# Side-chain chemistry of a minibinder against dihydroneopterin aldolase

This site on an archaeal dihydroneopterin aldolase mixes aliphatic side chains and prolines with small polar residues, lysines and exposed backbone. A binder has to cover the nonpolar patches while leaving the polar groups between them either paired or in contact with water.

Target sequence: MKLNEIELKAKKYFFKDVTDRDRAIFEGAITLGAIFHQYVGTPIKNDLKILEALEKSIELTMSCQPYIEKVEAKIISSKLKSGEHSYDYSELKGENLVIKVVSKYGKVRVHSGIKYIPELDFPLMYIESIEE

Starting minibinder, 83 residues: GLEDLSIDELIDKILKEVKKKNKKLLDYYKPYVKQFKDLADEKKENGIDDEELEELIKKILIHILKKVLSNDYKYLSQYVKEN

The two are predicted to dock like this:
Amino acid sequence: MKLNEIELKAKKYFFKDVTDRDRAIFEGAITLGAIFHQYVGTPIKNDLKILEALEKSIELTMSCQPYIEKVEAKIISSKLKSGEHSYDYSELKGENLVIKVVSKYGKVRVHSGIKYIPELDFPLMYIESIEE
Amino acid sequence: GLEDLSIDELIDKILKEVKKKNKKLLDYYKPYVKQFKDLADEKKENGIDDEELEELIKKILIHILKKVLSNDYKYLSQYVKEN
């Protein structure tokens, strides 16, 4: 089933007053959740090539999401435990992720992301901007 | 167990399970596992040693396989767009 056919069938399940703006926000949010769920817990080391491979994997895999125009991923290496044994691995945590997603529905673009916020001690998922 | 499988065996198992669930997801998972296969095939002159790298890549591939087996299609929405 092609994307347009699926969308025609799926759209009737959305409330009648849902706008393109609402939908672009919704699809971006699904993608942020998907990134977190798919990748948090992945074994990692503070090694440039391993981190770059994982960053590229996030970007490539999440480009398959409908209505996702762009995904940028960076893994913050300075937060990885460097005082642990050299042969031990860490697990990717939300605090290691810097994610930027651009979702688009109709003419509306939403810029959203994941970023650790020191004041909150939390990897926040948030909306950065909306272009209508 | 899965720890006994080689990198190539883990990749083959990942792609076989992906194909069973949704053949179009191969366009997604092939480049995904390829990043780690290429890293494993590279002779390492810097960073962690080859044995440590190979062990880590196996752990990553096992993590990927477990996500595939858990029916994580919900993360790709109900459909996959063509790219």

All structures and binding effects here come from computation and would have to be confirmed by experiment. Each round mutates the best design so far, called the reference, and is compared with it. Mutations are carried forward only where stated. Residues belong to the binder unless marked as the target's.

## Round 1: glutamate 42 to glutamine, tyrosine 79 to phenylalanine

Both positions lie in loops. Glu42 forms a salt bridge with target Lys49, while Tyr79 rests against target Leu3, Ile6 and Pro66 and hydrogen-bonds to target Glu7 and Arg23.

The pair is predicted to be neutral. Gln42 only grazes the lysine, and Phe79 keeps the nonpolar contacts without the hydrogen bonds. The lost polar interactions may be worth little more than contact with water.

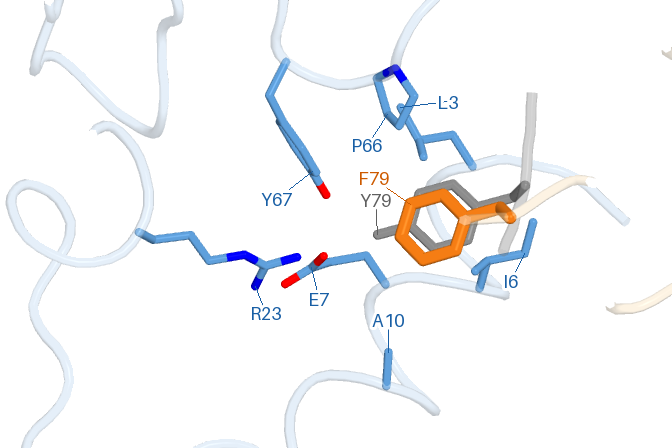
Tyrosine 79 (gray) to phenylalanine (orange), with target residues including Leu3, Ile6, Glu7, Arg23 and Pro66 in blue. In every panel, a dashed line is a polar contact in that particular model; the text follows the consensus of the predictions, so the two can differ.

## Round 2: tyrosine 79 to phenylalanine

This mutation removes only the hydroxyl that links Tyr79 to target Glu7 and Arg23. Predicted affinity holds steady. The ring still meets target Leu3, Ile6 and Pro66, so the hydroxyl appears dispensable.

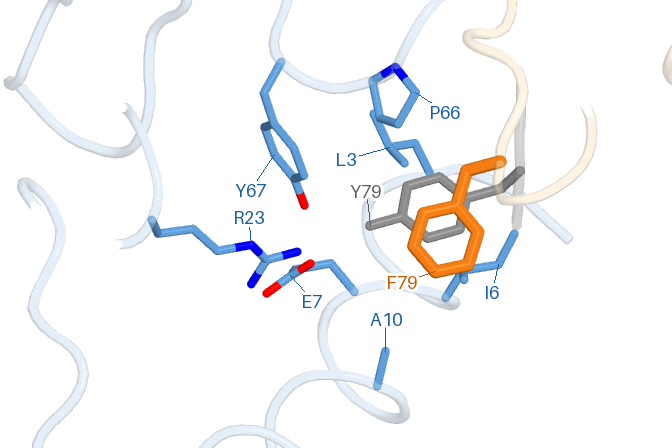
Tyrosine 79 to phenylalanine, near target Leu3, Ile6, Glu7, Arg23 and Pro66.

## Round 3: leucine 76 to isoleucine, tyrosine 79 to histidine

In the same loop, Leu76 lies against target Gln65, and Tyr79 covers target Leu3, Ile6 and Pro66. The variant ranks level with the reference. Ile76 meets target Gln38 instead, and His79 retains only target Ile6 and Pro66, suggesting an adaptable loop.

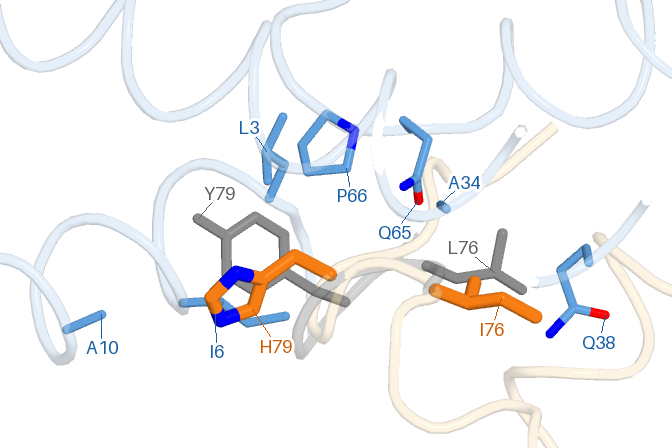
Leucine 76 to isoleucine and tyrosine 79 to histidine, near target Ile6, Gln38, Gln65 and Pro66.

## Round 4: tyrosine 28 to phenylalanine, phenylalanine 36 to tyrosine

On helix 2, Tyr28 contacts target Thr61 and Cys64, and Phe36 contacts target Ala53 and Leu54. Together the mutations are predicted to be neutral. Phe28 sits against target Ser63 and Cys64, while Tyr36 touches target Ala53 and hydrogen-bonds to target Ser57. Keeping both aromatic rings probably explains the tolerance.

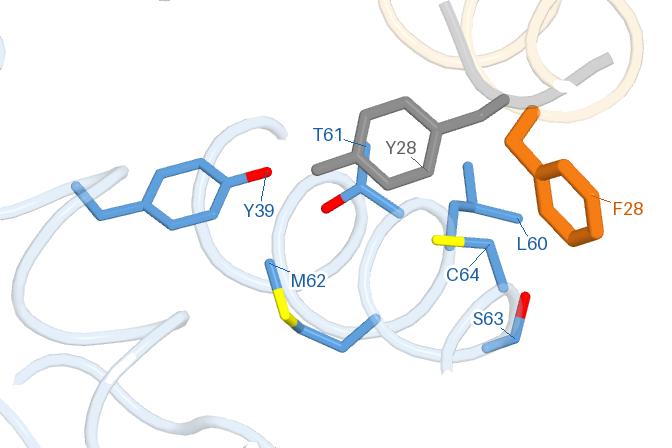
Tyrosine 28 to phenylalanine, near target Thr61, Ser63 and Cys64.

## Round 5: tyrosine 29 to asparagine

Tyr29, on helix 2, just brushes target Gln38. The mutant is expected to be a weaker binder. Asn29 makes no lasting contact with the target, but so small a loss hardly explains the result. Asparagine's low helix propensity may contribute.

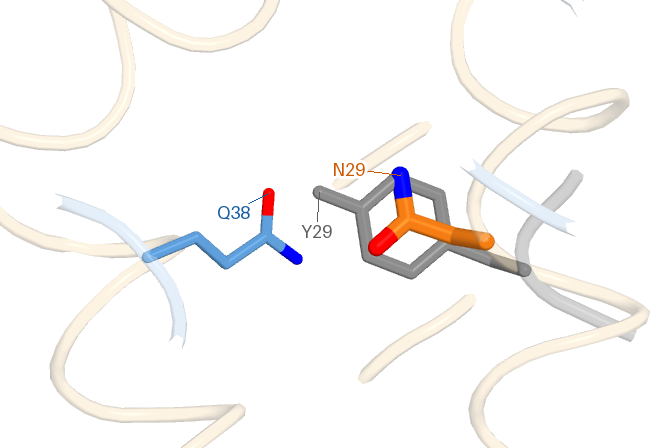
Tyrosine 29 to asparagine, near target Gln38.

## Round 6: leucine 56 to isoleucine

Leu56, on helix 3, nestles among target Pro43, Ile44, Lys45, Ile50 and Tyr89. Predicted affinity rises, and this variant becomes the reference. Ile56 has the same partners, while His63 loses a hydrogen bond to target Thr42. The contacts do not explain the gain, though branching nearer the backbone may fit this hydrophobic patch more closely.

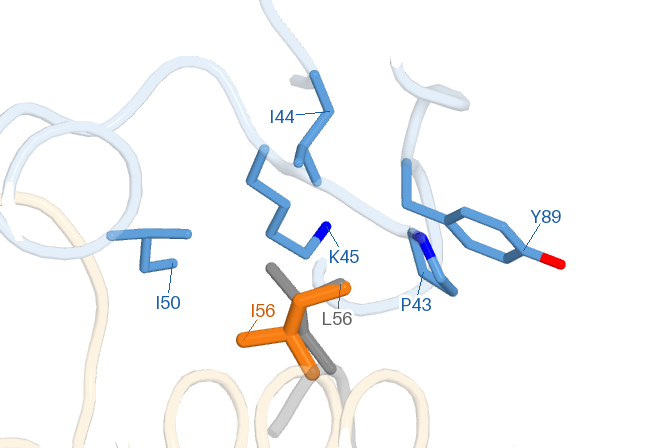
Leucine 56 to isoleucine, among target Pro43, Ile44, Lys45, Ile50 and Tyr89.

## Round 7: phenylalanine 36 to threonine

In the reference, Phe36 covers Ala53, Leu54 and Ser57 on a target helix. The variant ranks far worse. It cannot be placed reliably on the target, so its contacts are unknown. Threonine is probably too small to replace the ring's broad nonpolar face.

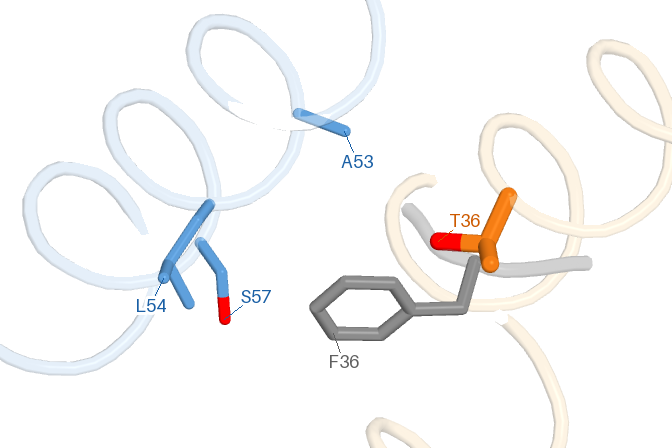
Phenylalanine 36 to threonine, with target Ala53, Leu54 and Ser57.

## Round 8: isoleucine 60 to leucine

Ile60, on helix 3, presses against target Thr42 and Pro43. Predicted affinity falls sharply. Leu60 keeps both partners, and hydrogen bonds appear elsewhere, but Ile56 loses target Ile50 and Tyr28 loses target Thr61. The altered branching may disturb how both helices sit.

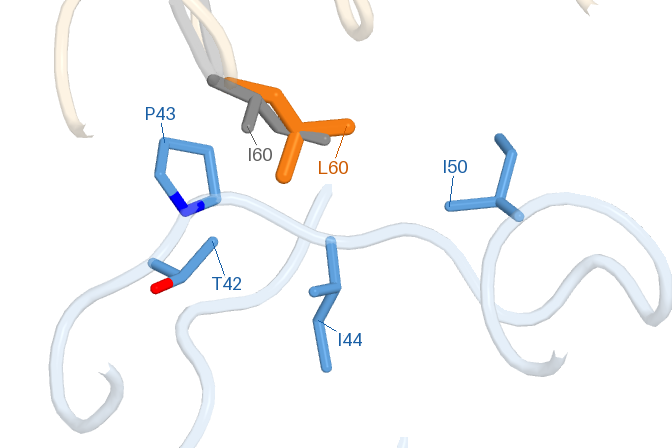
Isoleucine 60 to leucine, near target Thr42, Pro43, Ile44 and Ile50.

## Round 9: glutamate 45 to glutamine

Loop residue Glu45 has only glancing contact with target Lys49. Removing its charge is predicted to be neutral. Gln45 has no regular partner on the target, which suggests a peripheral position.

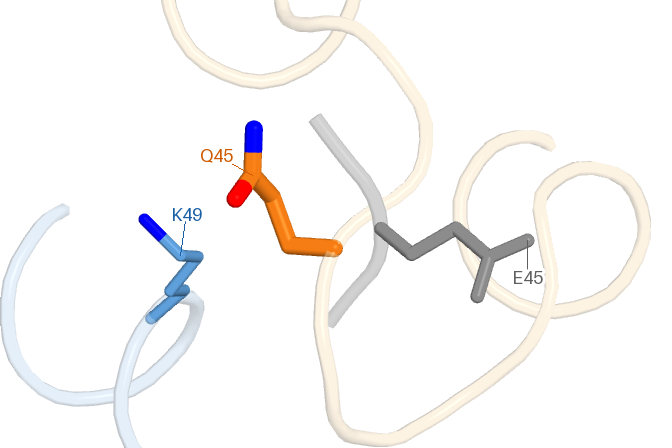
Glutamate 45 to glutamine, near target Lys49.

## Round 10: aspartate 27 to glutamate

Asp27, on helix 2, skims target Cys64. The longer acid ranks about the same. Glu27 does not engage the target, so its extra methylene presumably has little to act on.

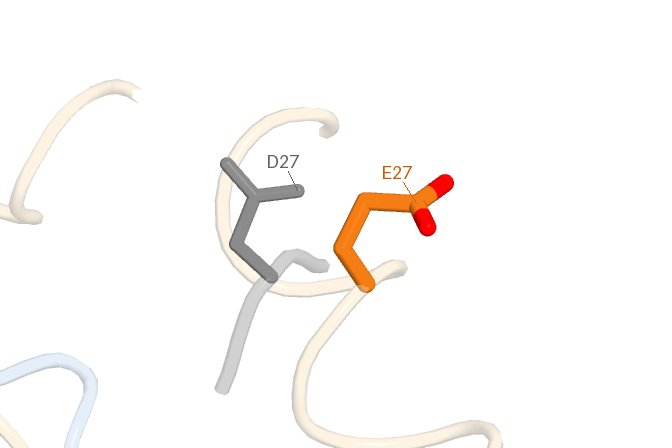
Aspartate 27 to glutamate, with no target residue close enough to draw.

## Round 11: lysine 67 to methionine

Lys67, on helix 3, hydrogen-bonds to the backbone of target His37 and lies along target Gln38. The mutation is predicted to weaken binding. Met67 still meets the glutamine but cannot donate a hydrogen bond, a plausible cause of the decline.

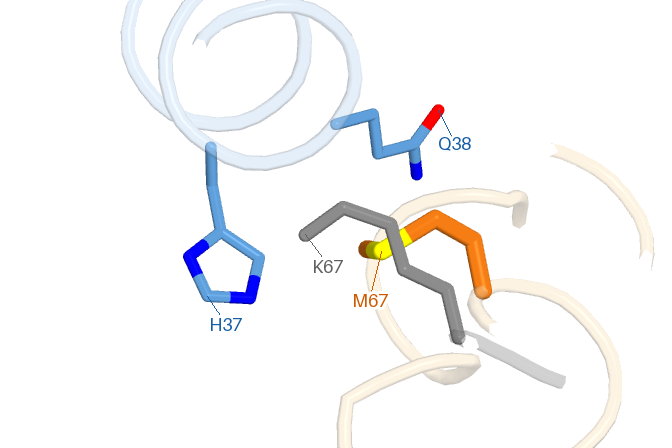
Lysine 67 to methionine, near target His37 and Gln38.

## Round 12: phenylalanine 36 to leucine

Leucine replaces the ring that covers target Ala53, Leu54 and Ser57. This is predicted to be strongly deleterious. Leu36 scarcely reaches target Ala53, and Tyr32 loses target Tyr39 and Thr61. With tyrosine tolerated and threonine also costly, the position seems to need a large aromatic side chain.

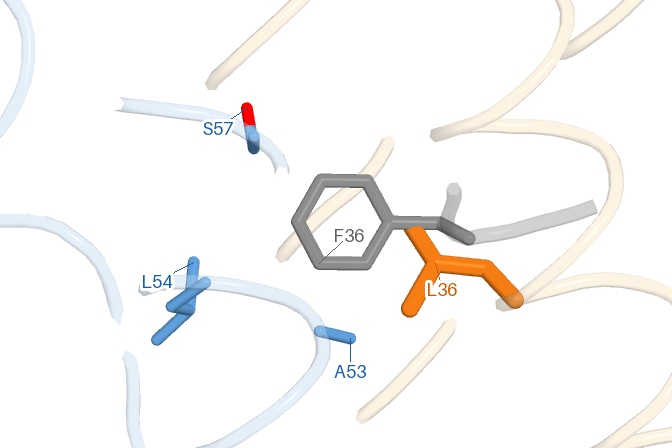
Phenylalanine 36 to leucine, with target Ala53, Leu54 and Ser57.

## Round 13: lysine 24 to asparagine

Lys24, on helix 2, hydrogen-bonds to the backbone of target Met1. The mutant is expected to be a stronger binder and becomes the reference, keeping Ile56. Asn24 has no persistent target contact, and Lys81 loses its hydrogen bonds to the backbone of target Ser63, Cys64 and Ile68. These losses leave the improvement unexplained.

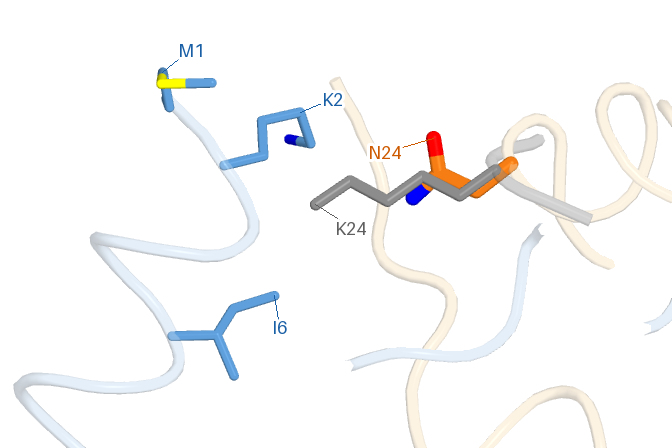
Lysine 24 to asparagine, near target Met1, Lys2 and Ile6.

## Round 14: glutamate 82 to arginine

In the binder's tail, Glu82 makes marginal contact with target Lys2. Reversing the charge leaves predicted affinity about the same. Arg82 finds no stable partner, so charge here probably matters little.

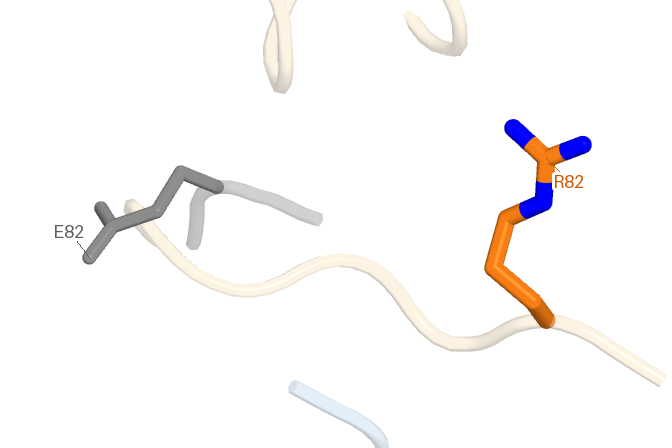
Glutamate 82 to arginine, with the old binder laid onto the new pose and no target residue close enough to draw.

## Round 15: glutamate 55 to phenylalanine, histidine 63 to phenylalanine

On helix 3, Glu55 has no consistent target contact, while His63 lies over target Gly41, Thr42 and Pro43. The pair is predicted to be neutral. Phe63 keeps those partners, and Phe55 reaches target Tyr87 and Tyr89. Either the added contact is worth little or the two mutations offset each other.

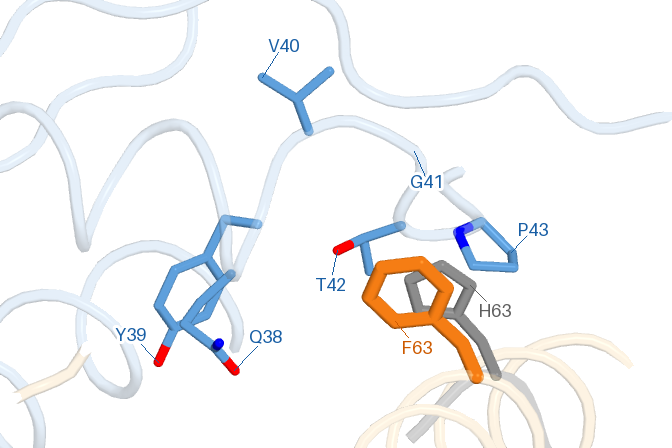
Histidine 63 to phenylalanine, near target Gly41, Thr42 and Pro43.

## Round 16: lysine 81 to methionine

In the current reference, Lys81 in the tail has no firm hold on the target. The variant ranks about equally. Met81 is likewise unengaged, which may be why losing the charge has little effect.

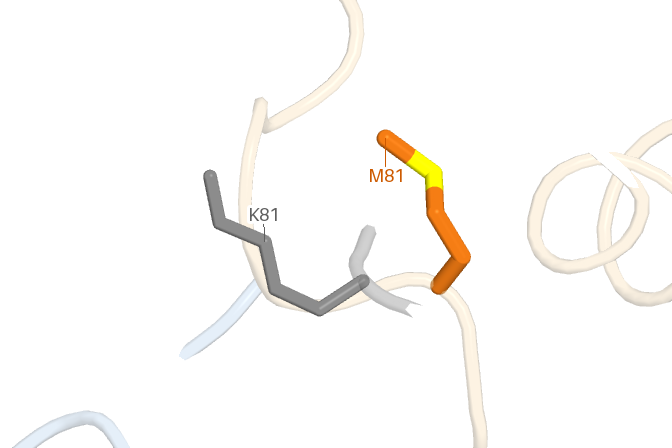
Lysine 81 to methionine, with the old binder laid onto the new pose and no target residue close enough to draw.

## Round 17: proline 31 to isoleucine, valine 80 to methionine

Pro31, within helix 2, lightly touches target Leu60 and Thr61, and loop residue Val80 makes no sustained target contact. The pair is predicted to strengthen binding and joins Ile56 and Asn24 in the reference.

Ile31 now rests fully against target Leu60 and Thr61, and Met80 reaches target Cys64 and Gln65. Lys74 also gains contacts with target His37 and Gln38. Added nonpolar contact and removal of a helical proline could both help, but neither mutation is tested alone.

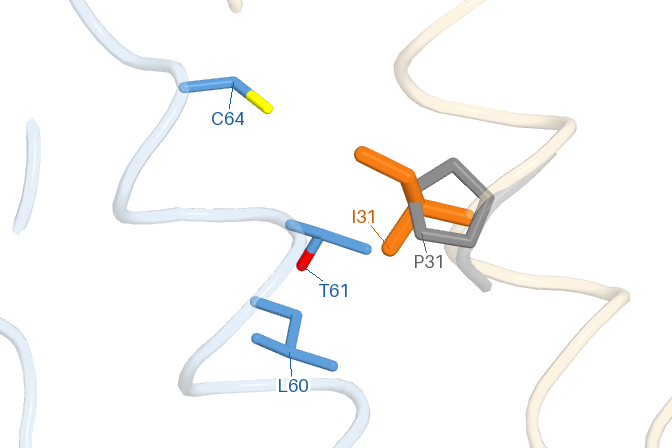
Proline 31 to isoleucine, near target Leu60, Thr61 and Cys64.

## Round 18: tyrosine 73 to threonine

Loop residue Tyr73 grazes target Gln38. Predicted affinity is essentially unchanged. Thr73 makes the same faint contact, so the ring seems unnecessary. Lys67 loses its hydrogen bond to target His37 here, a caution against crediting that bond alone for lysine's value.

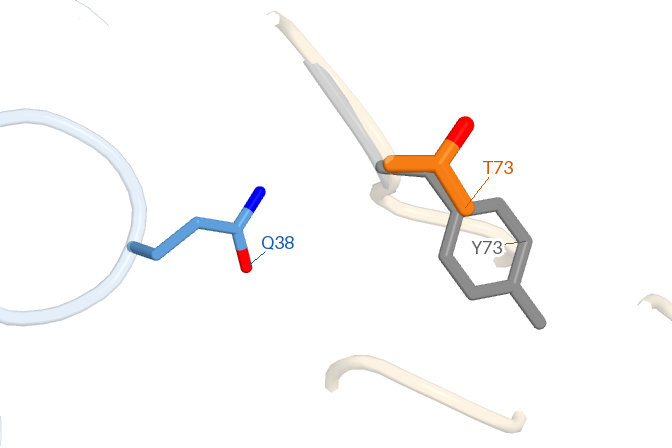
Tyrosine 73 to threonine, near target Gln38.

## Round 19: lysine 67 to asparagine

A short amide replaces the lysine that lies along target Gln38 and bonds to the backbone of target His37. The variant ranks worse. Asn67 loses that bond and most contact with the glutamine, and the salt bridge from Glu42 to target Lys49 also disappears. Taken with methionine, this suggests that both reach and a charged donor matter.

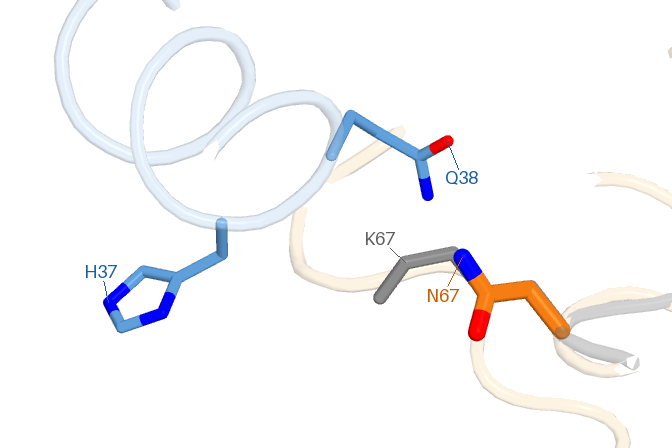
Lysine 67 to asparagine, near target His37 and Gln38.

## The resulting design

The best design is the reference from round 17. It combines lysine 24 to asparagine, proline 31 to isoleucine, leucine 56 to isoleucine and valine 80 to methionine. It ranks far better than the start, and its interface is predicted with confidence.

Final sequence: GLEDLSIDELIDKILKEVKKKNKNLLDYYKIYVKQFKDLADEKKENGIDDEELEEIIKKILIHILKKVLSNDYKYLSQYMKEN

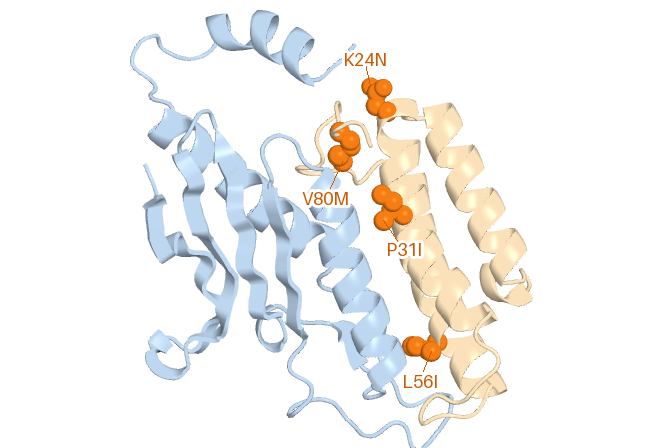
The final complex, with the target pale blue, the binder pale orange and side chains that differ from the start as orange spheres.

## What this target wants from a binder

The predictions favor closely fitted nonpolar side chains on two helices. Helix 2 needs an aromatic ring at position 36, over target Ala53, Leu54 and Ser57. On helix 3, isoleucine is preferred to leucine at both 56 and 60, around target Pro43. Lysine is the best residue tested at 67, beside target His37 and Gln38.

Ile31 and Met80 are favored as a pair, covering target Leu60, Thr61, Cys64 and Gln65. Asn24 is also predicted to be beneficial, for no evident reason. Positions 27, 42, 45, 73, 76, 79, 81 and 82 tolerate the mutations tried.

The predictions argue against small or aliphatic residues at 36, leucine at 60, asparagine at 29, and methionine or asparagine at 67. Side-chain shape deserves particular care, since swapping leucine and isoleucine can move predicted affinity even when the residue keeps all its partners.